# Redesigning a minibinder for a Bacillota cupin

Our target was a cupin from a Bacillota bacterium.

Target sequence: MKKFPEFIRNEKNRVPDAPEGMEGFVFDGADGSQVVLWENSSGGSVGLHSHDYWEYCYVLDGVYEGIVDGKPVTLGPGDECVIPPGVPHEGKHSANYRALDIFGGQRVKR

Starting minibinder: MTRKERIEKALKSFADFPEISQKDAPGALRGLYLKTKGRYIVRFLKNYPDDDEAIERLLDVYENGKLQ

The predicted pose of the binder on its target:
Amino acid sequence: MKKFPEFIRNEKNRVPDAPEGMEGFVFDGADGSQVVLWENSSGGSVGLHSHDYWEYCYVLDGVYEGIVDGKPVTLGPGDECVIPPGVPHEGKHSANYRALDIFGGQRVKR
Amino acid sequence: MTRKERIEKALKSFADFPEISQKDAPGALRGLYLKTKGRYIVRFLKNYPDDDEAIERLLDVYENGKLQ
């Protein structure tokens, strides 16, 4: 599995209590946003939820298969998705999955 | 300042990439801002995949204010 550069994989930035099958590194923006870089060796899922801020997702490796606003979405490497506030979404990621998430708010509490 | 401290400082600026909209901007503009920030980060990651080279390029951007 391809890994992010060592300076990204700093233990101080590791997402605590990440969902099963997910490992992440989080960077807090001064504007209240968060950047999370995901490094998931095994497949997993994130259940249906919504949040009051925007989300941007970009897949670097592997495949994301989800449902956004009731519509199926499949993202492979190079694909992106933008999720508006309040929009319900859920999905699964493949094994060997790397992705970038940017949340317009504080998704990871720490 | 150690190399690790310089890298940590530069990573903060990576996450603090200047925004073109305020937090209270209309929703569509906030969405566009996040997309732009994401594409910037992806471009950086694809251009500097090697740890040592990526670190030097990131520090150069942070310290000198430009992409290379």

Every structure and binding change here was predicted by computation, and none was measured.

## 1. A28M and L34E

We began with A28M and L34E, and predicted affinity went down. The binder's L34 had rested against target W54 and I102, while its A28 only grazed W54. The variant could not be placed reliably. Putting a charge against those greasy side chains may have been costly, but the two replacements were not separated.

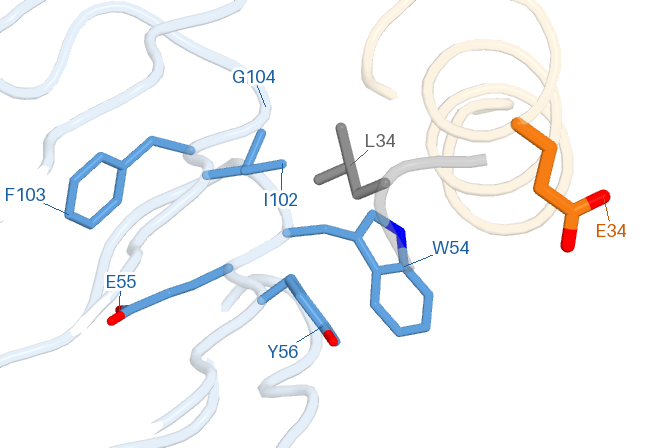
L34E near target W54 and I102, with the old side chain gray, the new one orange and target residues blue. These views use one predicted model apiece and draw its polar contacts as dashes; the text counts only contacts that most of the models share.

## 2. L34Q

For L34Q alone, the predicted outcome was a loss against the starting design, still our incumbent. Again, no dependable pose emerged. Glutamine is polar but uncharged, so the problem at this position probably went beyond charge to the loss of leucine's hydrophobic surface.

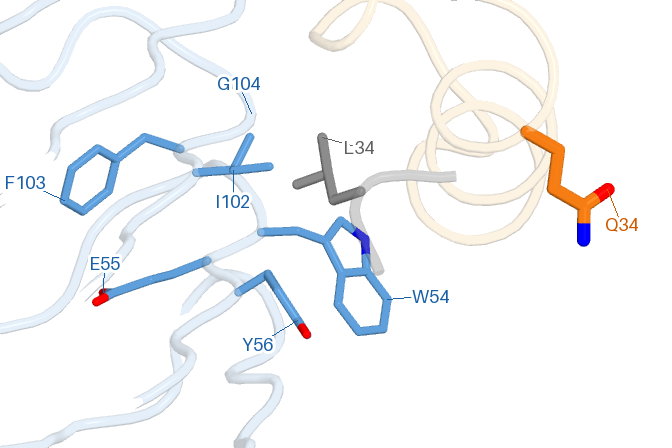
L34Q with target W54, Y56 and I102.

## 3. K35R and T36I

With K35R and T36I, computed binding improved greatly, giving us a new incumbent. Lysine 35 had lain against target Y56 and formed a salt bridge with E80; arginine lay against Y56 and V82 instead. Binder position 36 made no lasting contact either way. The binder also shifted, and its Q22 gained a hydrogen bond to the backbone of target D52. We cannot credit either replacement alone.

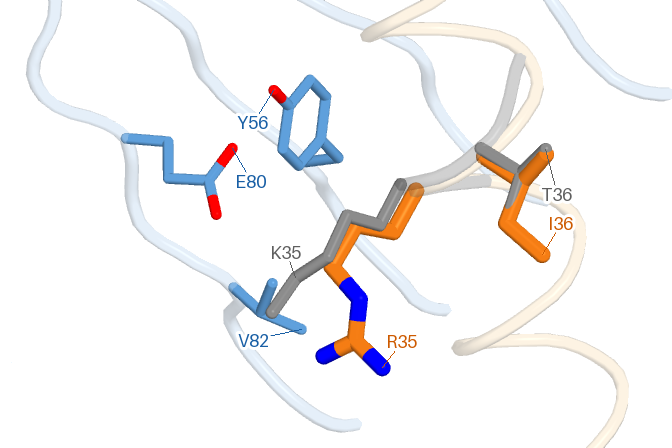
K35R and T36I, shown with target Y56, E80 and V82.

## 4. Y62D

When Y62D was modeled, the complex was strongly destabilized. Consider how much this tyrosine, on the binder's third helix, had been doing in the incumbent. It nestled among target F27, D28, G29, V35 and I102, and hydrogen-bonded to S33 and the backbone of A30, S33, Q34 and V35. Aspartate held none of these contacts, and the binder moved. A short, charged side chain presumably could not fill that site.

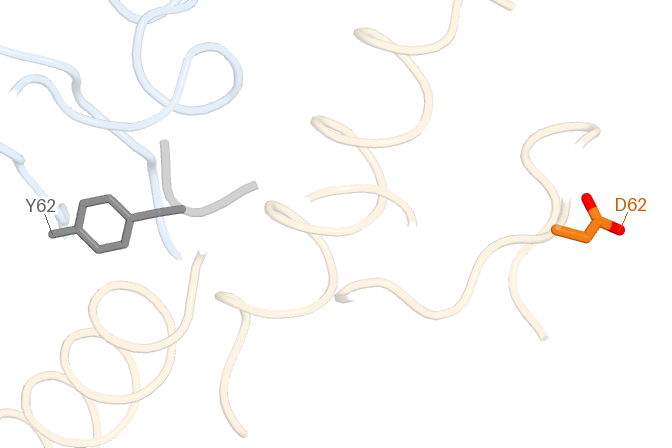
Y62D, with no target residue near enough to draw.

## 5. N64M

Predicted affinity stayed flat with N64M, so we kept the incumbent. Asparagine and methionine both merely brushed target A30, which suggests that this position at the edge of the interface contributed little.

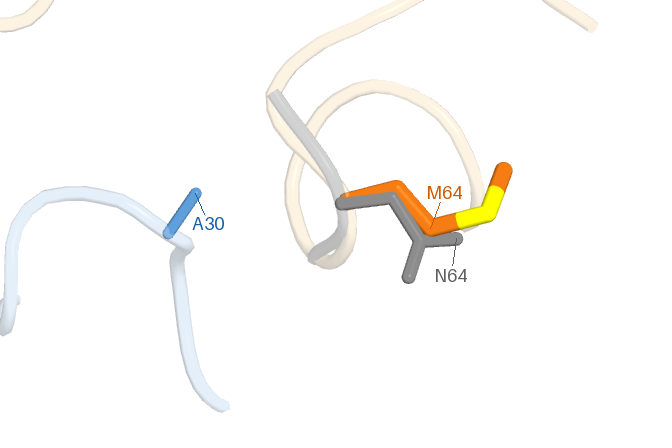
N64M beside target A30.

## 6. R30K and E56D

The pair R30K and E56D brought a large loss in predicted binding. The binder's R30 had made a salt bridge with target D31 and hydrogen bonds to the backbone of D31 and G104; lysine kept only a contact with W54. Shortening binder E56 removed its contact with target F7, and the pose changed. Both replacements preserved charge, so reach and hydrogen-bonding geometry were the likelier issues, though their shares remain unknown.

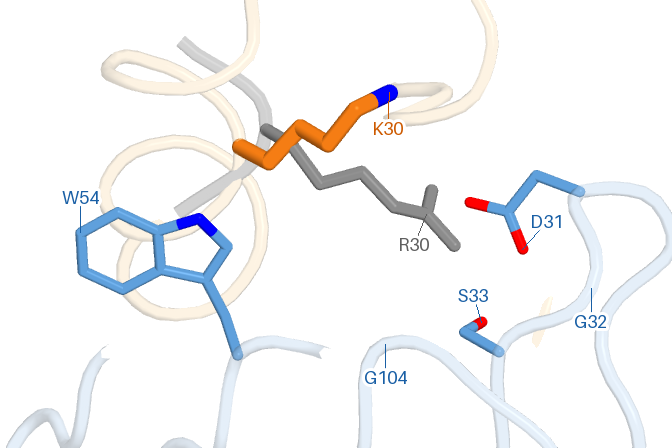
R30K with target D31, W54 and G104.

## 7. K46H

K46H weakened computed binding relative to the incumbent. The lysine had hydrogen-bonded to target Y58 and leaned on L60, whereas histidine hardly reached either, and the binder settled differently. A long, flexible side chain seemed better able to span that gap than a compact ring.

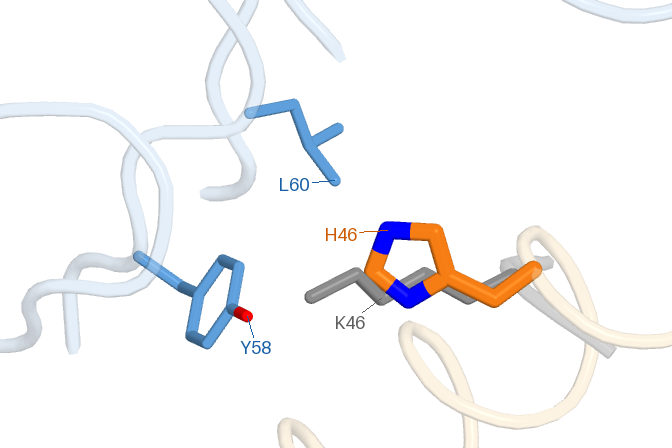
K46H beside target Y58 and L60.

## 8. D52N and E63S

Modeling D52N with E63S left the complex about as stable as before, and neither was carried forward. Binder position 52 went from skimming target P5 and E6 to resting on P5 and F7. Position 63 traded contact with target F27 for a hydrogen bond to the backbone of D28, while binder L59 lost touch with target F7. The gains and losses may simply have canceled.

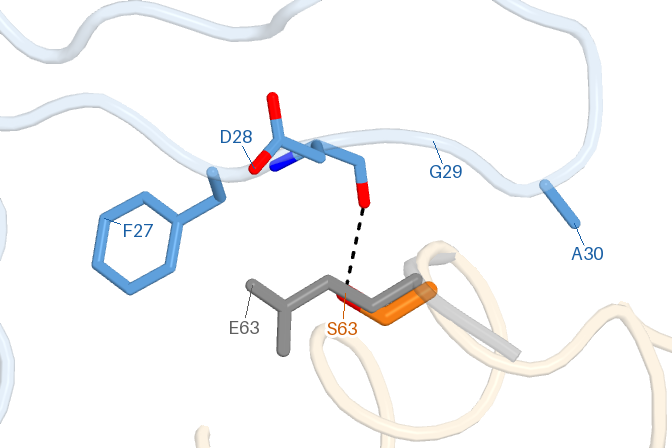
E63S with target F27, D28, G29 and A30.

## 9. Y62W

Predicted affinity fell sharply with Y62W. Tryptophan, like aspartate before it, kept no steady hold on the target, and the binder repositioned. So an aromatic ring was not enough. The site apparently suited tyrosine's particular size and its hydroxyl, which the bulkier indole lacks.

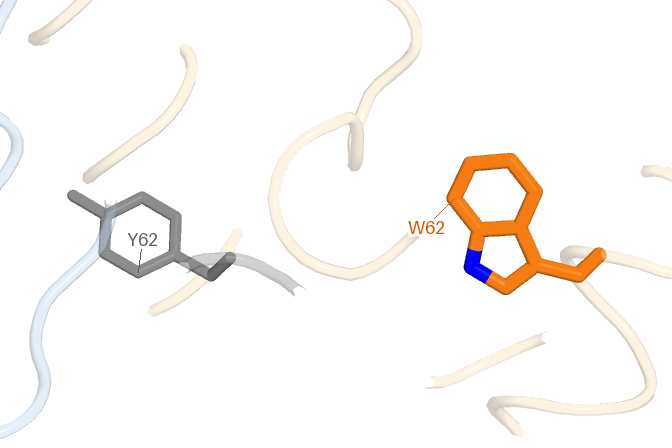
Y62W, with no target residue within drawing distance.

## 10. R35W and K46E

Against the incumbent, R35W with K46E came out as a heavy predicted loss. Tryptophan stayed on target Y56, gave up V82 and hydrogen-bonded to E80. Glutamate kept a hydrogen bond to target Y58 but lost L60. Those local exchanges hardly explained so large a drop. The pose shifted too, perhaps because of the added bulk, the reversed charge or both.

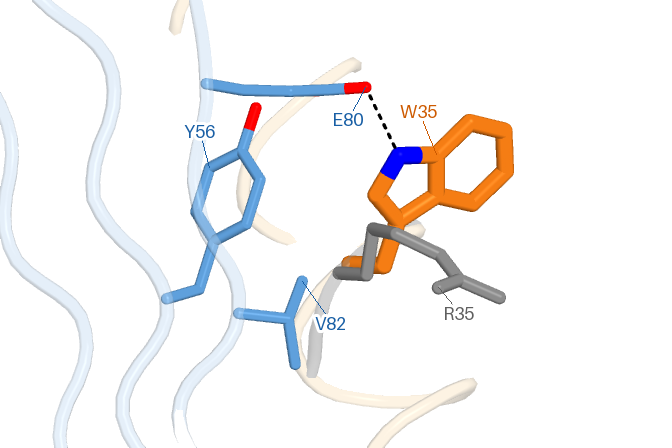
R35W with target Y56, E80 and V82.

## 11. Q22R and K46P

With Q22R and K46P, computed binding weakened greatly. The binder's Q22 had hydrogen-bonded to the backbone of target D52, and its K46 to target Y58. The variant had no trustworthy placement, so we cannot describe new contacts. Proline lacks the backbone NH that a helix relies on and may have disrupted the second helix, but Q22R could also have contributed.

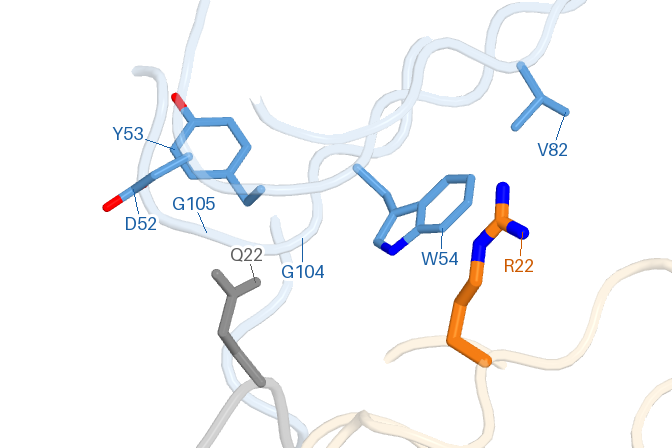
Q22R with target D52, Y53 and W54.

## 12. L59F

When L59F was modeled, the complex was stabilized, and this became the incumbent. Leucine had touched target F7, I8 and F27; phenylalanine kept them all and reached L37 as well. Nearby, binder L45 picked up target I8, and binder D52 gained a hydrogen bond to the backbone of target E6. The larger ring probably filled this hydrophobic patch more completely.

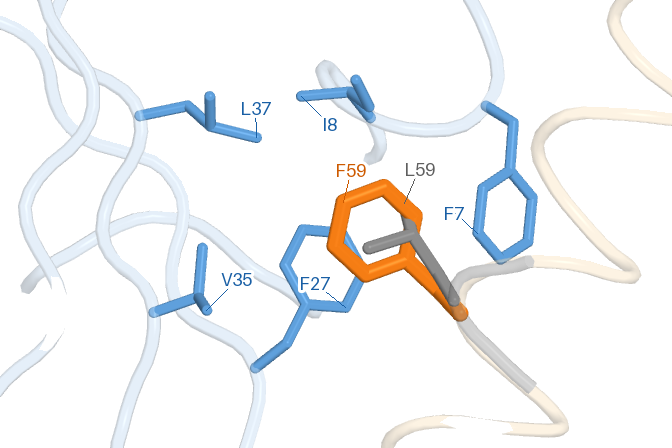
L59F among target F7, I8, F27 and L37.

## 13. R6K and P18L

Predicted affinity went up with R6K and P18L, and both were carried forward. Neither position on the first helix held a target contact before or after, so direct contacts did not explain the gain. Elsewhere, binder L34 gained packing against target W54, F103 and G104. Binder E19 no longer sat near the like charge of target D31, although binder R30 lost its salt bridge there. The benefit may have been indirect.

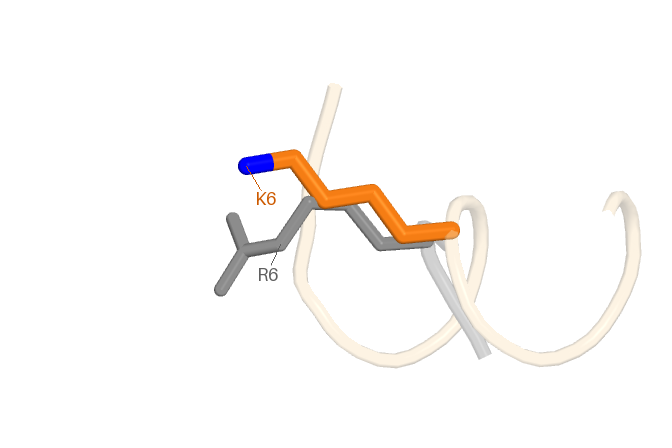
R6K, with no target residue close enough to show.

## 14. L34V and N64S

For L34V with N64S, the modeled outcome was a loss. Leucine had spread across target W54, E55, I102, F103 and G104; valine touched W54, Y56 and I102. Binder position 64 still only grazed target A30. Valine, shorter and less comfortable in a helix, was the likelier cause, though this step did not isolate it.

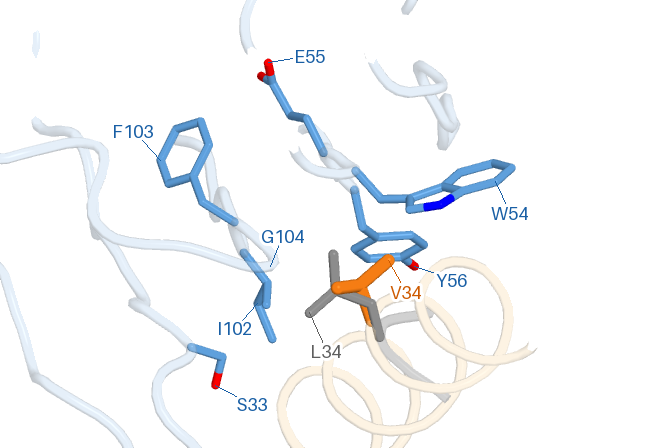
L34V with target W54, Y56, I102 and F103.

## 15. R35Q

R35Q left computed binding essentially unchanged, and the incumbent kept its arginine. Glutamine stayed against target Y56, exchanged V82 for packing and a hydrogen bond with E80, and bonded to Y58 through its own backbone. A positive charge therefore seemed dispensable at this position.

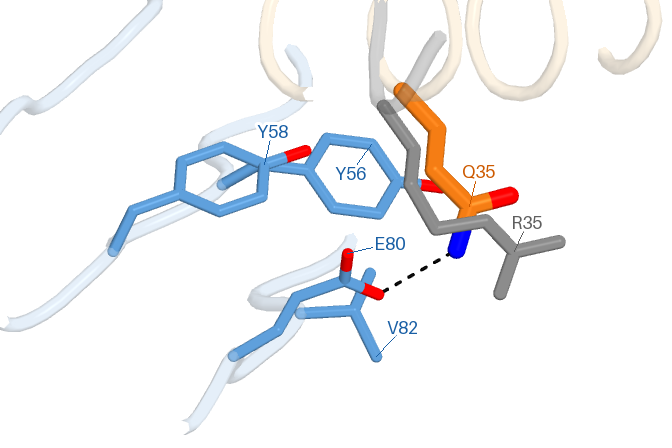
R35Q with target Y56, Y58, E80 and V82.

## 16. P49M

Modeling P49M destabilized the complex severely. This binder loop residue went from lightly touching target P5 to sitting against it, yet binder D52 lost its hydrogen bonds to the backbone of target E6 and F7. Proline's rigidity may have positioned the start of the third helix, something a flexible methionine could not do.

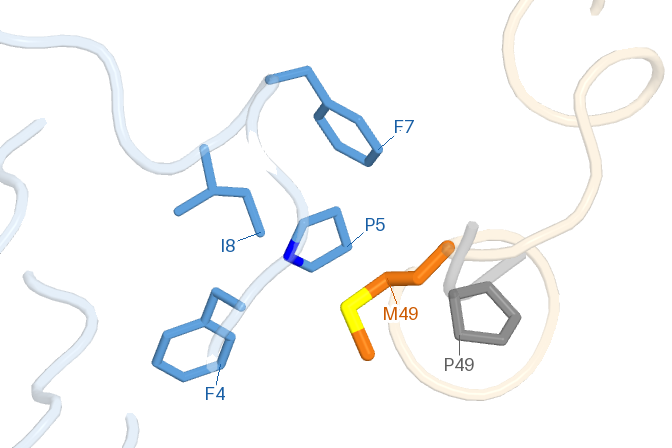
P49M with target F4, P5, F7 and I8.

## What the predictions favored

The best design carried R6K, P18L, K35R, T36I and L59F, and was predicted to bind far better than the starting one.

Final sequence: MTRKEKIEKALKSFADFLEISQKDAPGALRGLYLRIKGRYIVRFLKNYPDDDEAIERLFDVYENGKLQ

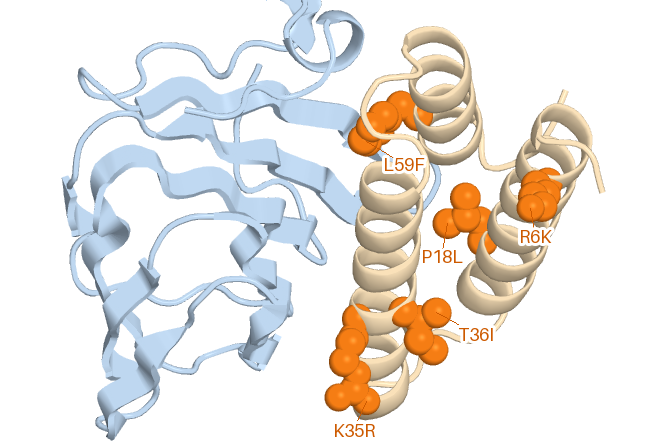
The final complex, with the target pale blue, the binder pale orange and side chains that differ from the start as orange spheres.

So what did this cupin want? The predictions favored anchors on the binder's second and third helices: leucine at 34 against target W54 and I102, phenylalanine at 59 against target F7, I8, F27 and L37, and tyrosine at 62 hydrogen-bonding along the target strand from S33 to V35. Around them, they favored lysine at binder position 46, reaching target Y58, and proline at 49 in the binder's loop. Binder position 35 accepted arginine or glutamine against target Y56, and position 64 tolerated methionine.

The single replacements argued against a polar residue at 34, histidine at 46, methionine at 49, and aspartate or tryptophan at 62. Paired replacements also cast doubt, without isolating the cause, on valine at 34, tryptophan at 35, glutamate or proline at 46, and the seemingly mild combination of R30K and E56D.